Student: The target is the bacterial UPF0250 protein OLMES_4130, and the binder is a nanobody.

Target sequence: MSQPEAPKIEFPCDYPIKIIGDAAPDFKDFVVRVLTKHAPDLDHGKITMNSSRNGKFLSVRVTIVATGKPQLEALFEDLKSSGRVHMVL

Starting nanobody: QVQLQESGGGLVQAGGSLRLSCAASGFTSSNIGDGWYRQAPGKEREFVAWINFLGDTFYADSVKGRFTISRDNAKNTVYLQMNSLKPEDTAVYYCARYVLRRGRAYDYWGQGTQVTVSS

Here is the predicted structure of the unmutated complex.
């Protein structure tokens, strides 16, 4: 089987991000604060949140304008270092 | 046509190891992450492991320290090394890929590979 070339992400781009963490009343507010720090033109009206079936986890979905790998690295590290986030897509 | 194909499943005794592979083909969109989910009989599909395009890895608490996700971009293949297997790891394991296409995210799923851990 021939290997296809992996497509590269071209910046800037609309980057759909999903953040999953422990359910808490302030989880959305926490995520929005971190996102706004790294992507300040975030459209807050397009943020959605879903809970897991058993209520233990929340996911926040939003599309940000990603400006490059360094911005995404800083964002993901900020989210992970909180100890509240289990996965960032 | 895009495809994710899992392999490496099978029957193994508790304490054993398996390595799952997920070969991707036909993708022309930007790959932003790959991962593994599993579904045991009578249970909902649950997250196991994820690797994003930056190389960050994430694991379910139930598998931390026992499972390792890795990726070989040249082979367009994602691996799940499963060590210290337990009967509760018995499930169908699904590979998933998250891609960015025309400013939108799409997730793709493989057909699954059975892992059975006997006591």
């Amino acid at each position: 089987m021939s290997q296809p070339e992996a497509p590269k992400i071209e910046f800037p781009c609309d980057y759909p991000i999903k953040i999953i963490g422990d359910a808490a009343p302030d989880f959305k507010d926490f995520v929005v604060r971190v996102l706004t720090k790294h992507a300040p033109d975030l459209d807050h009206g397009k943020i959605t949140m879903n809970s897991s079936r058993n209520g233990k986890f929340l996911s926040v979905r939003v599309t940000i304008v990603a400006t490059g790998k360094p911005q995404l690295e800083a964002l993901f590290e900020d989210l992970k270092s909180s100890g509240r986030v289990h996965m960032v897509l | 046509q895009v495809q994710l194909q899992e392999s490496g499943g099978g029957l193994v005794q508790a304490g054993g190891s398996l390595r799952l592979s997920c070969a991707a083909s036909g993708f022309t969109s930007s790959n932003i992450g790959d991962g593994w989910y599993r579904q045991a009989p009578g249970k909902e599909r649950e997250f196991v492991a994820w690797i994003n395009f930056l190389g960050d890895t994430f694991y379910a608490d139930s598998v931390k320290g026992r499972f390792t996700i890795s990726r070989d971009n040249a082979k367009n293949t994602v691996y799940l090394q499963m060590n210290s297997l337990k009967p509760e790891d018995t499930a169908v394991y699904y590979c998933a890929r998250y891609v960015l296409r025309r400013g939108r995210a799409y997730d793709y799923w493989g057909q699954g590979t059975q892992v059975t851990v006997s006591s």

What is the site like?

Tutor: It spans a loop around Ile9, strands bearing Tyr15, Pro16, Met87 and Leu89, and a helix where Leu72 and Phe76 lie among charged residues. Numbering runs sequentially along each chain, with no antibody scheme. Every structure and binding effect here is computed by a predictive model, not measured.

Student: The starting design is our incumbent, the best so far. Its CDR2 residue Asn52 rests against target Phe76. What does Asn52 to Ser do?

Tutor: Predicted binding is weaker. The mutant cannot be placed reliably, so its contacts are unknown, but serine may be too short to reach the ring.

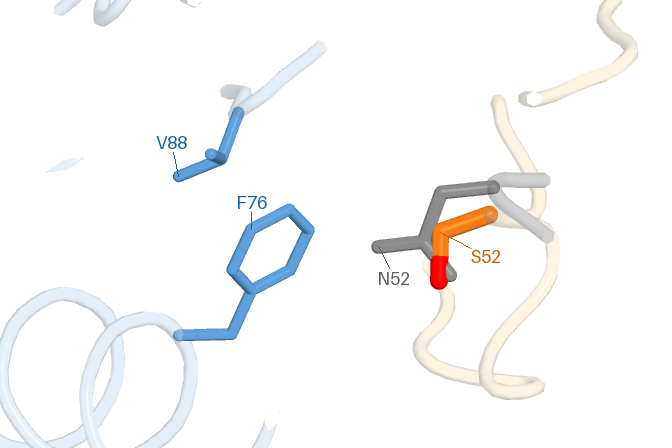
Asn52 to Ser is shown with the old side chain gray, the new one orange, and target Phe76 and Val88 blue. These views use one predicted model apiece and draw its polar contacts as dashes; some don't hold up in repeat predictions, and the text doesn't count them.

Student: In CDR3, Leu100 contacts target Pro16. What about Leu100 to Tyr?

Tutor: That is expected to reduce affinity. No dependable binding geometry emerges; perhaps the larger ring does not fit beside the proline.

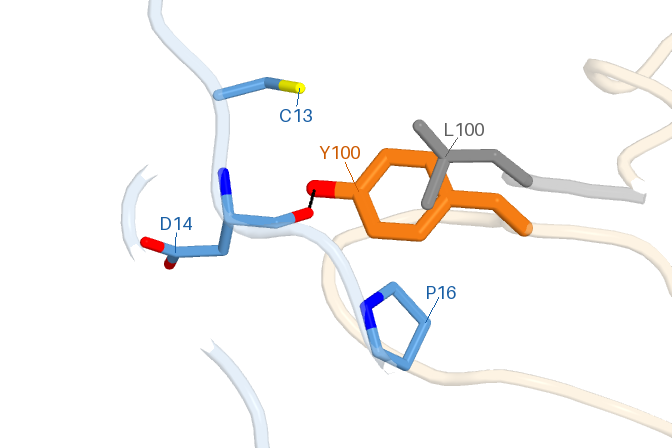
Leu100 to Tyr appears with target Cys13, Asp14 and Pro16.

Student: Arg104, also in CDR3, only grazes target Pro16. And Arg104 to Gly?

Tutor: It is predicted to be deleterious, and the docking is uncertain. So faint a contact hardly explains this, though glycine might loosen the loop.

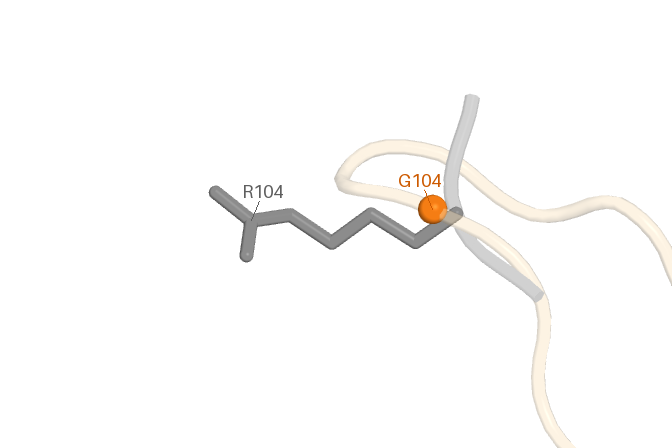
Arg104 to Gly is shown, with no target residue near enough to draw.

Student: Its neighbor Gly103 brushes target Asp14. How does Gly103 to Tyr fare?

Tutor: Predicted affinity is lower, with no trustworthy structure to inspect. The loop may need glycine's backbone freedom or lack room for a ring.

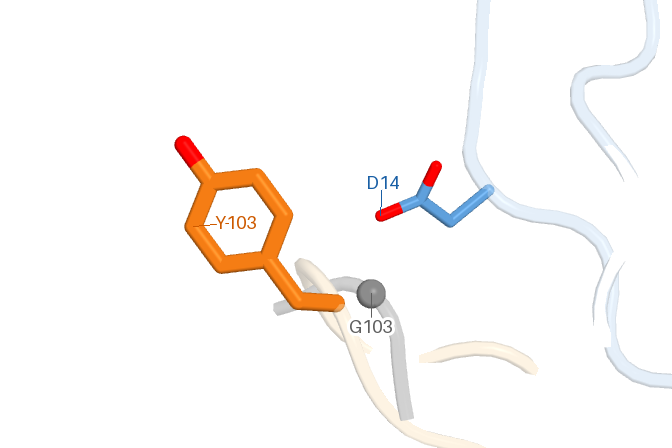
Gly103 to Tyr is drawn beside target Asp14.

Student: Phe53 in CDR2 sits among target Ile9, Tyr15, Lys69 and Leu72. What follows from Phe53 to Val?

Tutor: Weaker predicted binding, and an unresolved placement. Valine probably cannot fill this largely hydrophobic space.

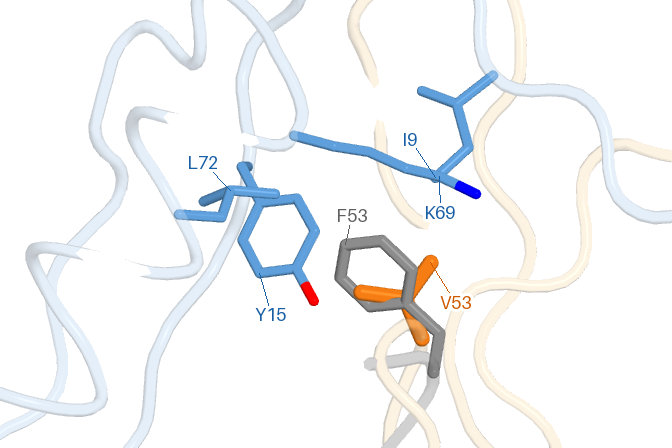
Phe53 to Val is shown among target Ile9, Tyr15, Lys69 and Leu72.

Student: Neither Gly55 in CDR2 nor Arg101 in CDR3 touches the target consistently. Suppose we combine Gly55 to Asp with Arg101 to Ser?

Tutor: The pair is predicted to be beneficial, and this mutant becomes the incumbent. Neither new residue makes a lasting contact. Elsewhere, binder Ser30 gains a hydrogen bond to the backbone of target Pro7, while binder Ile32 loses its packing against target Tyr15. The contacts offer no clear explanation, and neither mutation can be credited alone.

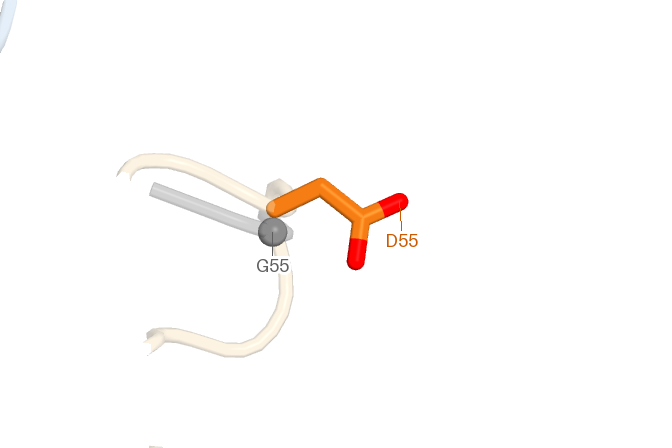
Gly55 to Asp is shown, with no target residue within drawing range.

Student: Ser29 in CDR1 lightly touches target Pro7. What happens with Ser29 to Val?

Tutor: Predicted affinity is lower. Valine meets Pro7 just as lightly, and binder Ala105 settles against target Pro16, but binder Ser30 loses its bond to Pro7. A branched side chain may shift CDR1 unfavorably.

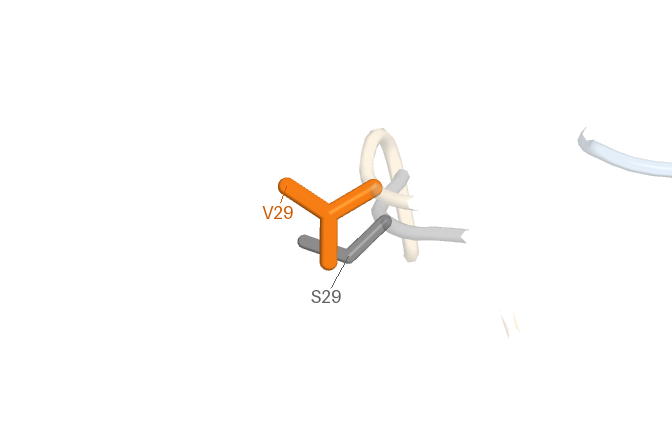
Ser29 to Val appears without target residues, none being close enough.

Student: In the incumbent, Phe53 contacts target Ile9, Tyr15 and Leu72. What about Phe53 to Met?

Tutor: Predicted binding is much weaker, and the modelled arrangement is unreliable. Methionine is hydrophobic but flexible, which suggests that the ring's flat, rigid shape matters.

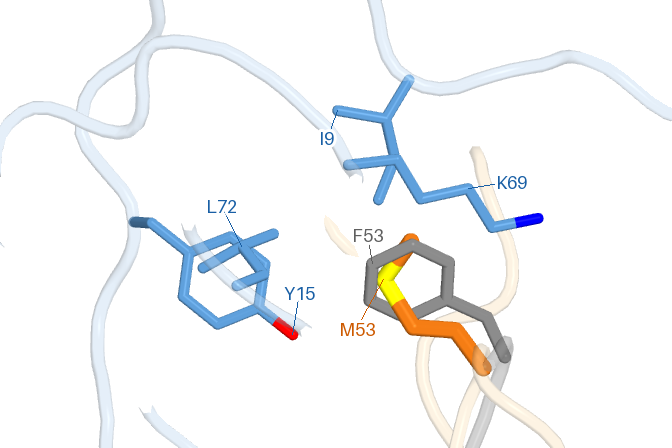
Phe53 to Met is drawn with target Ile9, Tyr15, Lys69 and Leu72.

Student: Asp56 in CDR2 starts out in a salt bridge with target Lys80, but now only skims it and Phe76. What does Asp56 to Phe do?

Tutor: It is expected to enhance affinity and is carried forward. The ring lies against target Glu73, Phe76 and Glu77. It likely covers nonpolar helix surface while removing a negative charge from beside the glutamates.

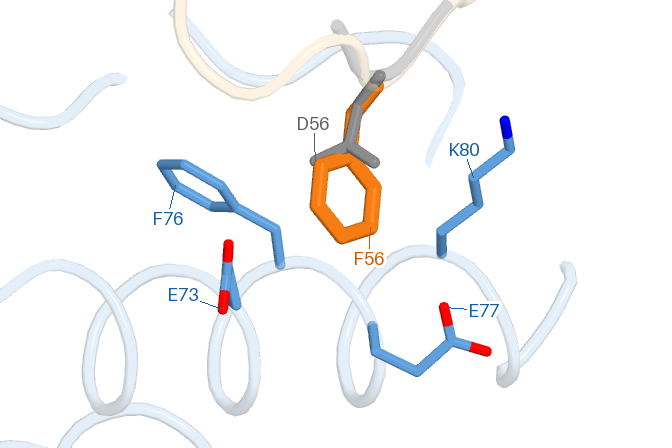
Asp56 to Phe is shown with target Glu73, Phe76, Glu77 and Lys80.

Student: With Phe56 on that helix patch, and Ala105 in CDR3 just reaching target Pro16, what about Phe56 to Ala plus Ala105 to Met?

Tutor: Together they are predicted to be deleterious. Met105 reaches target Tyr15, Pro16 and Leu89, and binder Ile32 regains Tyr15, but Ala56 has no stable hold on the target. Losing the helix contact may outweigh those gains, although the two effects cannot be separated.

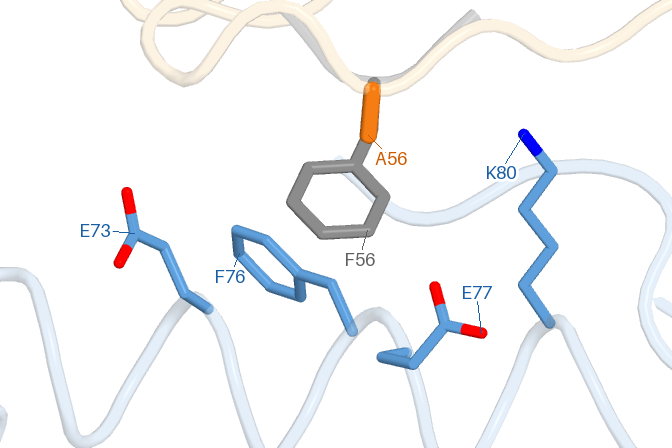
Phe56 to Ala appears beside target Glu73, Phe76, Glu77 and Lys80.

Student: Ile32 in CDR1 grazes target Ile9 and Tyr15, which binder Phe53 contacts along with Leu72. How does Ile32 to Leu with Phe53 to Leu fare?

Tutor: Predicted affinity is far lower. Leu32 meets Tyr15, while Leu53 keeps Ile9 and Tyr15 but trades target Leu72 for Phe76. Binder Ala105 gains target Pro16, and binder Ser30 loses its Pro7 bond. Given the other mutants at 53, the missing ring is the likelier cause, but this pair does not isolate it.

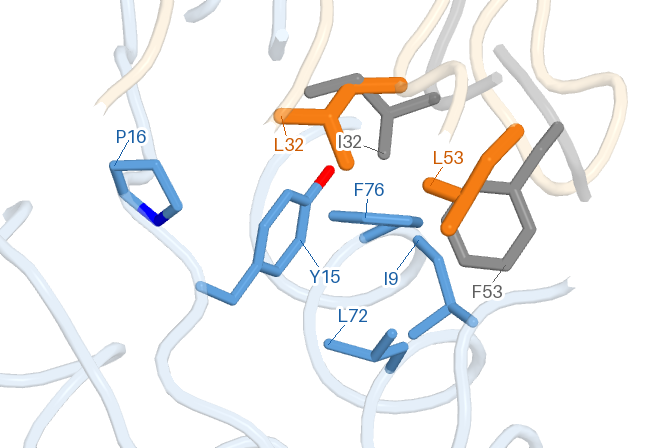
Ile32 to Leu and Phe53 to Leu are shown with target Ile9, Tyr15, Pro16, Leu72 and Phe76.

Student: From that same light contact with target Ile9 and Tyr15, what does Ile32 to Phe give?

Tutor: It is expected to reduce affinity. The ring engages target Ile9, Tyr15 and Pro16; binder Tyr98 hydrogen bonds to Pro16's backbone, and binder Ala105 leans on that proline. However, binder Ser30 loses its bonds to the backbone of target Pro7 and Lys8, and binder Asn52 leaves Phe76. The extra bulk seems to buy local contacts by displacing others.

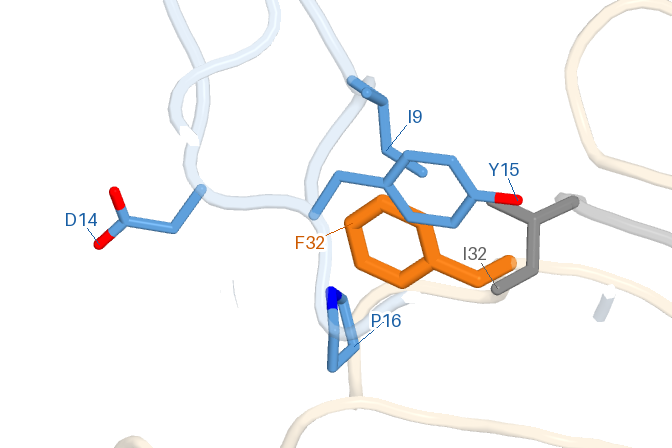
Ile32 to Phe is drawn with target Ile9, Asp14, Tyr15 and Pro16.

Student: Tyr98 in CDR3 rests on target Leu89. What about Tyr98 to Arg?

Tutor: Predicted binding is stronger, making this the incumbent. Arginine keeps the Leu89 contact, plausibly through its hydrocarbon stem, and binder Ile32 again presses against target Tyr15. A more flexible side chain may let its neighbors settle, though the contacts explain little.

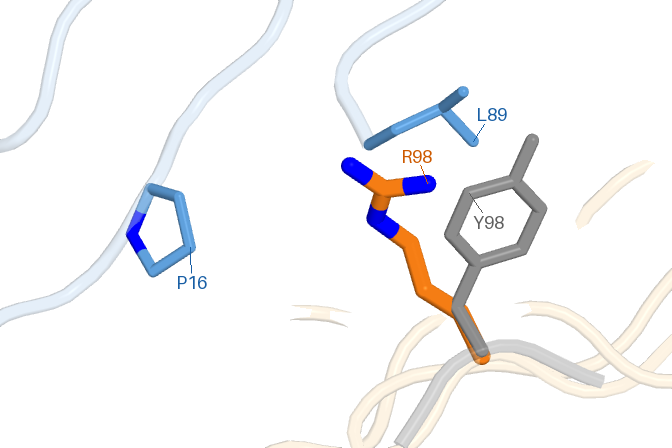
Tyr98 to Arg appears with target Pro16 and Leu89.

Student: Ser30 in CDR1 bonds to the backbone of target Pro7 and touches Ile9. And Ser30 to Tyr?

Tutor: It is predicted to be neutral, so serine stays. Tyrosine lies along target Pro7, Lys8 and Ile9 and hydrogen bonds to the Lys8 backbone, apparently an even exchange.

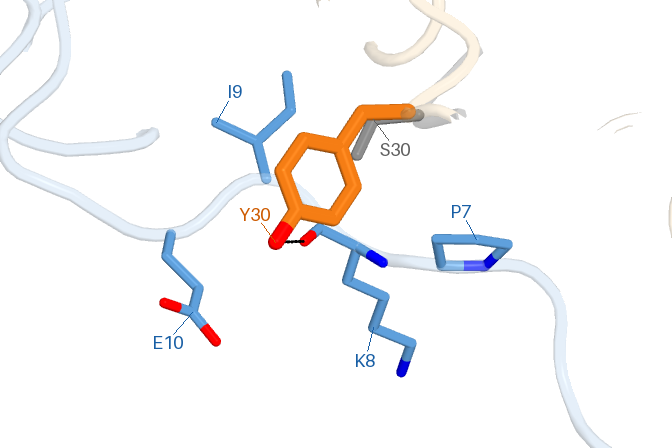
Ser30 to Tyr is shown beside target Pro7, Lys8, Ile9 and Glu10.

Student: Binder Ile32 now sits against target Ile9 and Tyr15. What does Ile32 to Leu do alone?

Tutor: Predicted affinity is about the same, and the incumbent stands. Leucine keeps only Tyr15, yet a similarly sized aliphatic residue seems sufficient. This also points toward Leu53 as the problem in the earlier pair, though the background differs.

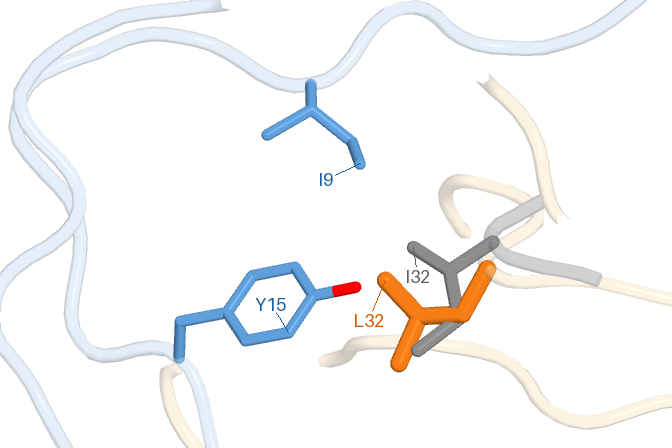
Ile32 to Leu is drawn with target Ile9 and Tyr15.

Student: Binder Phe53 still contacts target Ile9, Tyr15 and Leu72. How about Phe53 to Ile?

Tutor: Predicted binding is weaker. Isoleucine touches target Ile9 and Phe76 but misses Tyr15 and Leu72, so it probably cannot span the pocket as the ring does.

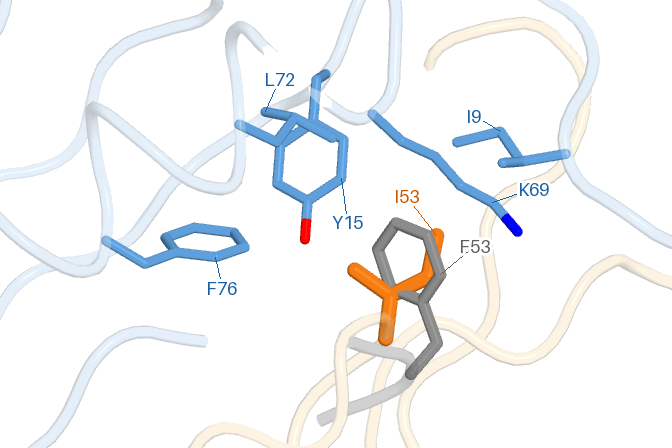
Phe53 to Ile appears among target Ile9, Tyr15, Lys69, Leu72 and Phe76.

Student: Binder Phe56 covers target Glu73, Phe76 and Glu77. What happens with Phe56 to Ile?

Tutor: Affinity is expected to be essentially unchanged, so phenylalanine remains. Isoleucine holds Phe76 and Glu77, while binder Phe53 picks up target Lys69. Position 56 seems to need hydrophobic bulk, with or without a ring.

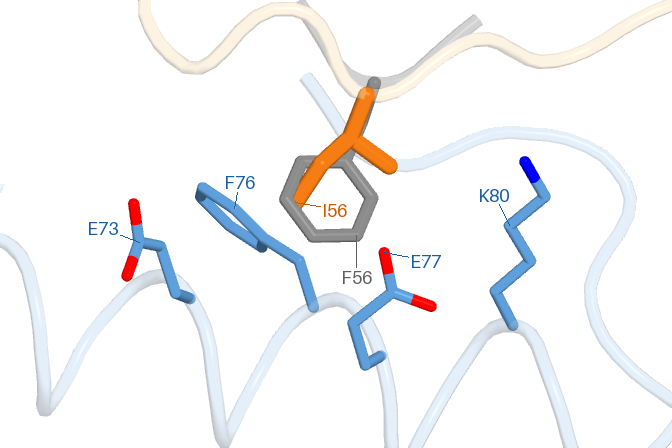
Phe56 to Ile is shown with target Glu73, Phe76, Glu77 and Lys80.

Student: Which design is best overall?

Tutor: The incumbent carrying Gly55 to Asp, Asp56 to Phe, Tyr98 to Arg and Arg101 to Ser. Its predicted binding is far stronger than the starting design's, and its interface is modelled with confidence.

Final nanobody: QVQLQESGGGLVQAGGSLRLSCAASGFTSSNIGDGWYRQAPGKEREFVAWINFLDFTFYADSVKGRFTISRDNAKNTVYLQMNSLKPEDTAVYYCARRVLSRGRAYDYWGQGTQVTVSS

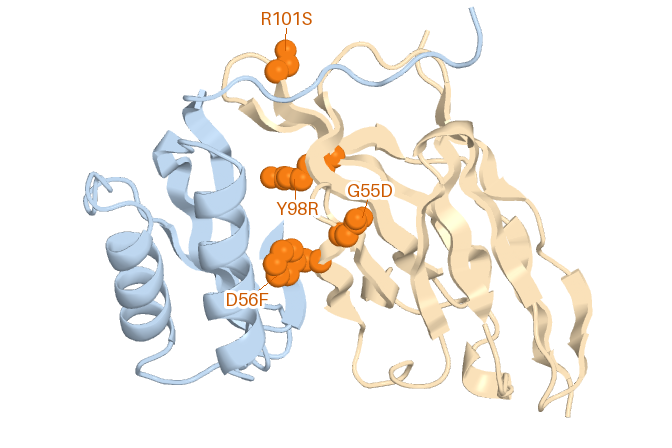
The final complex shows the target in pale blue and the binder in pale orange, with side chains that differ from the start as orange spheres.

Student: So what does this target want from a binder?

Tutor: The predictions favor a hydrophobic CDR2 face: phenylalanine at 53 between target Ile9, Tyr15 and Leu72, and a bulky nonpolar residue at 56 over target Phe76, with Asn52 retained. Binder Leu54 also lies on the helix, Phe47, Trp50 and Phe58 cover the strand around target Met87, and binder Glu44 forms a salt bridge with target Arg53, though no mutant tests these.

In CDR1, they favor isoleucine or leucine at 32, and a residue at 30 that hydrogen bonds to the target loop's backbone, as serine and tyrosine both do. In CDR3, they prefer arginine to tyrosine at 98, against target Leu89, and leucine to tyrosine at 100, against target Pro16.

They argue against replacing the ring at binder position 53 with a nonaromatic side chain, putting rings at 32 or 103, valine at 29 or glycine at 104, and adding contacts at the expense of the hold on the target's loop or helix.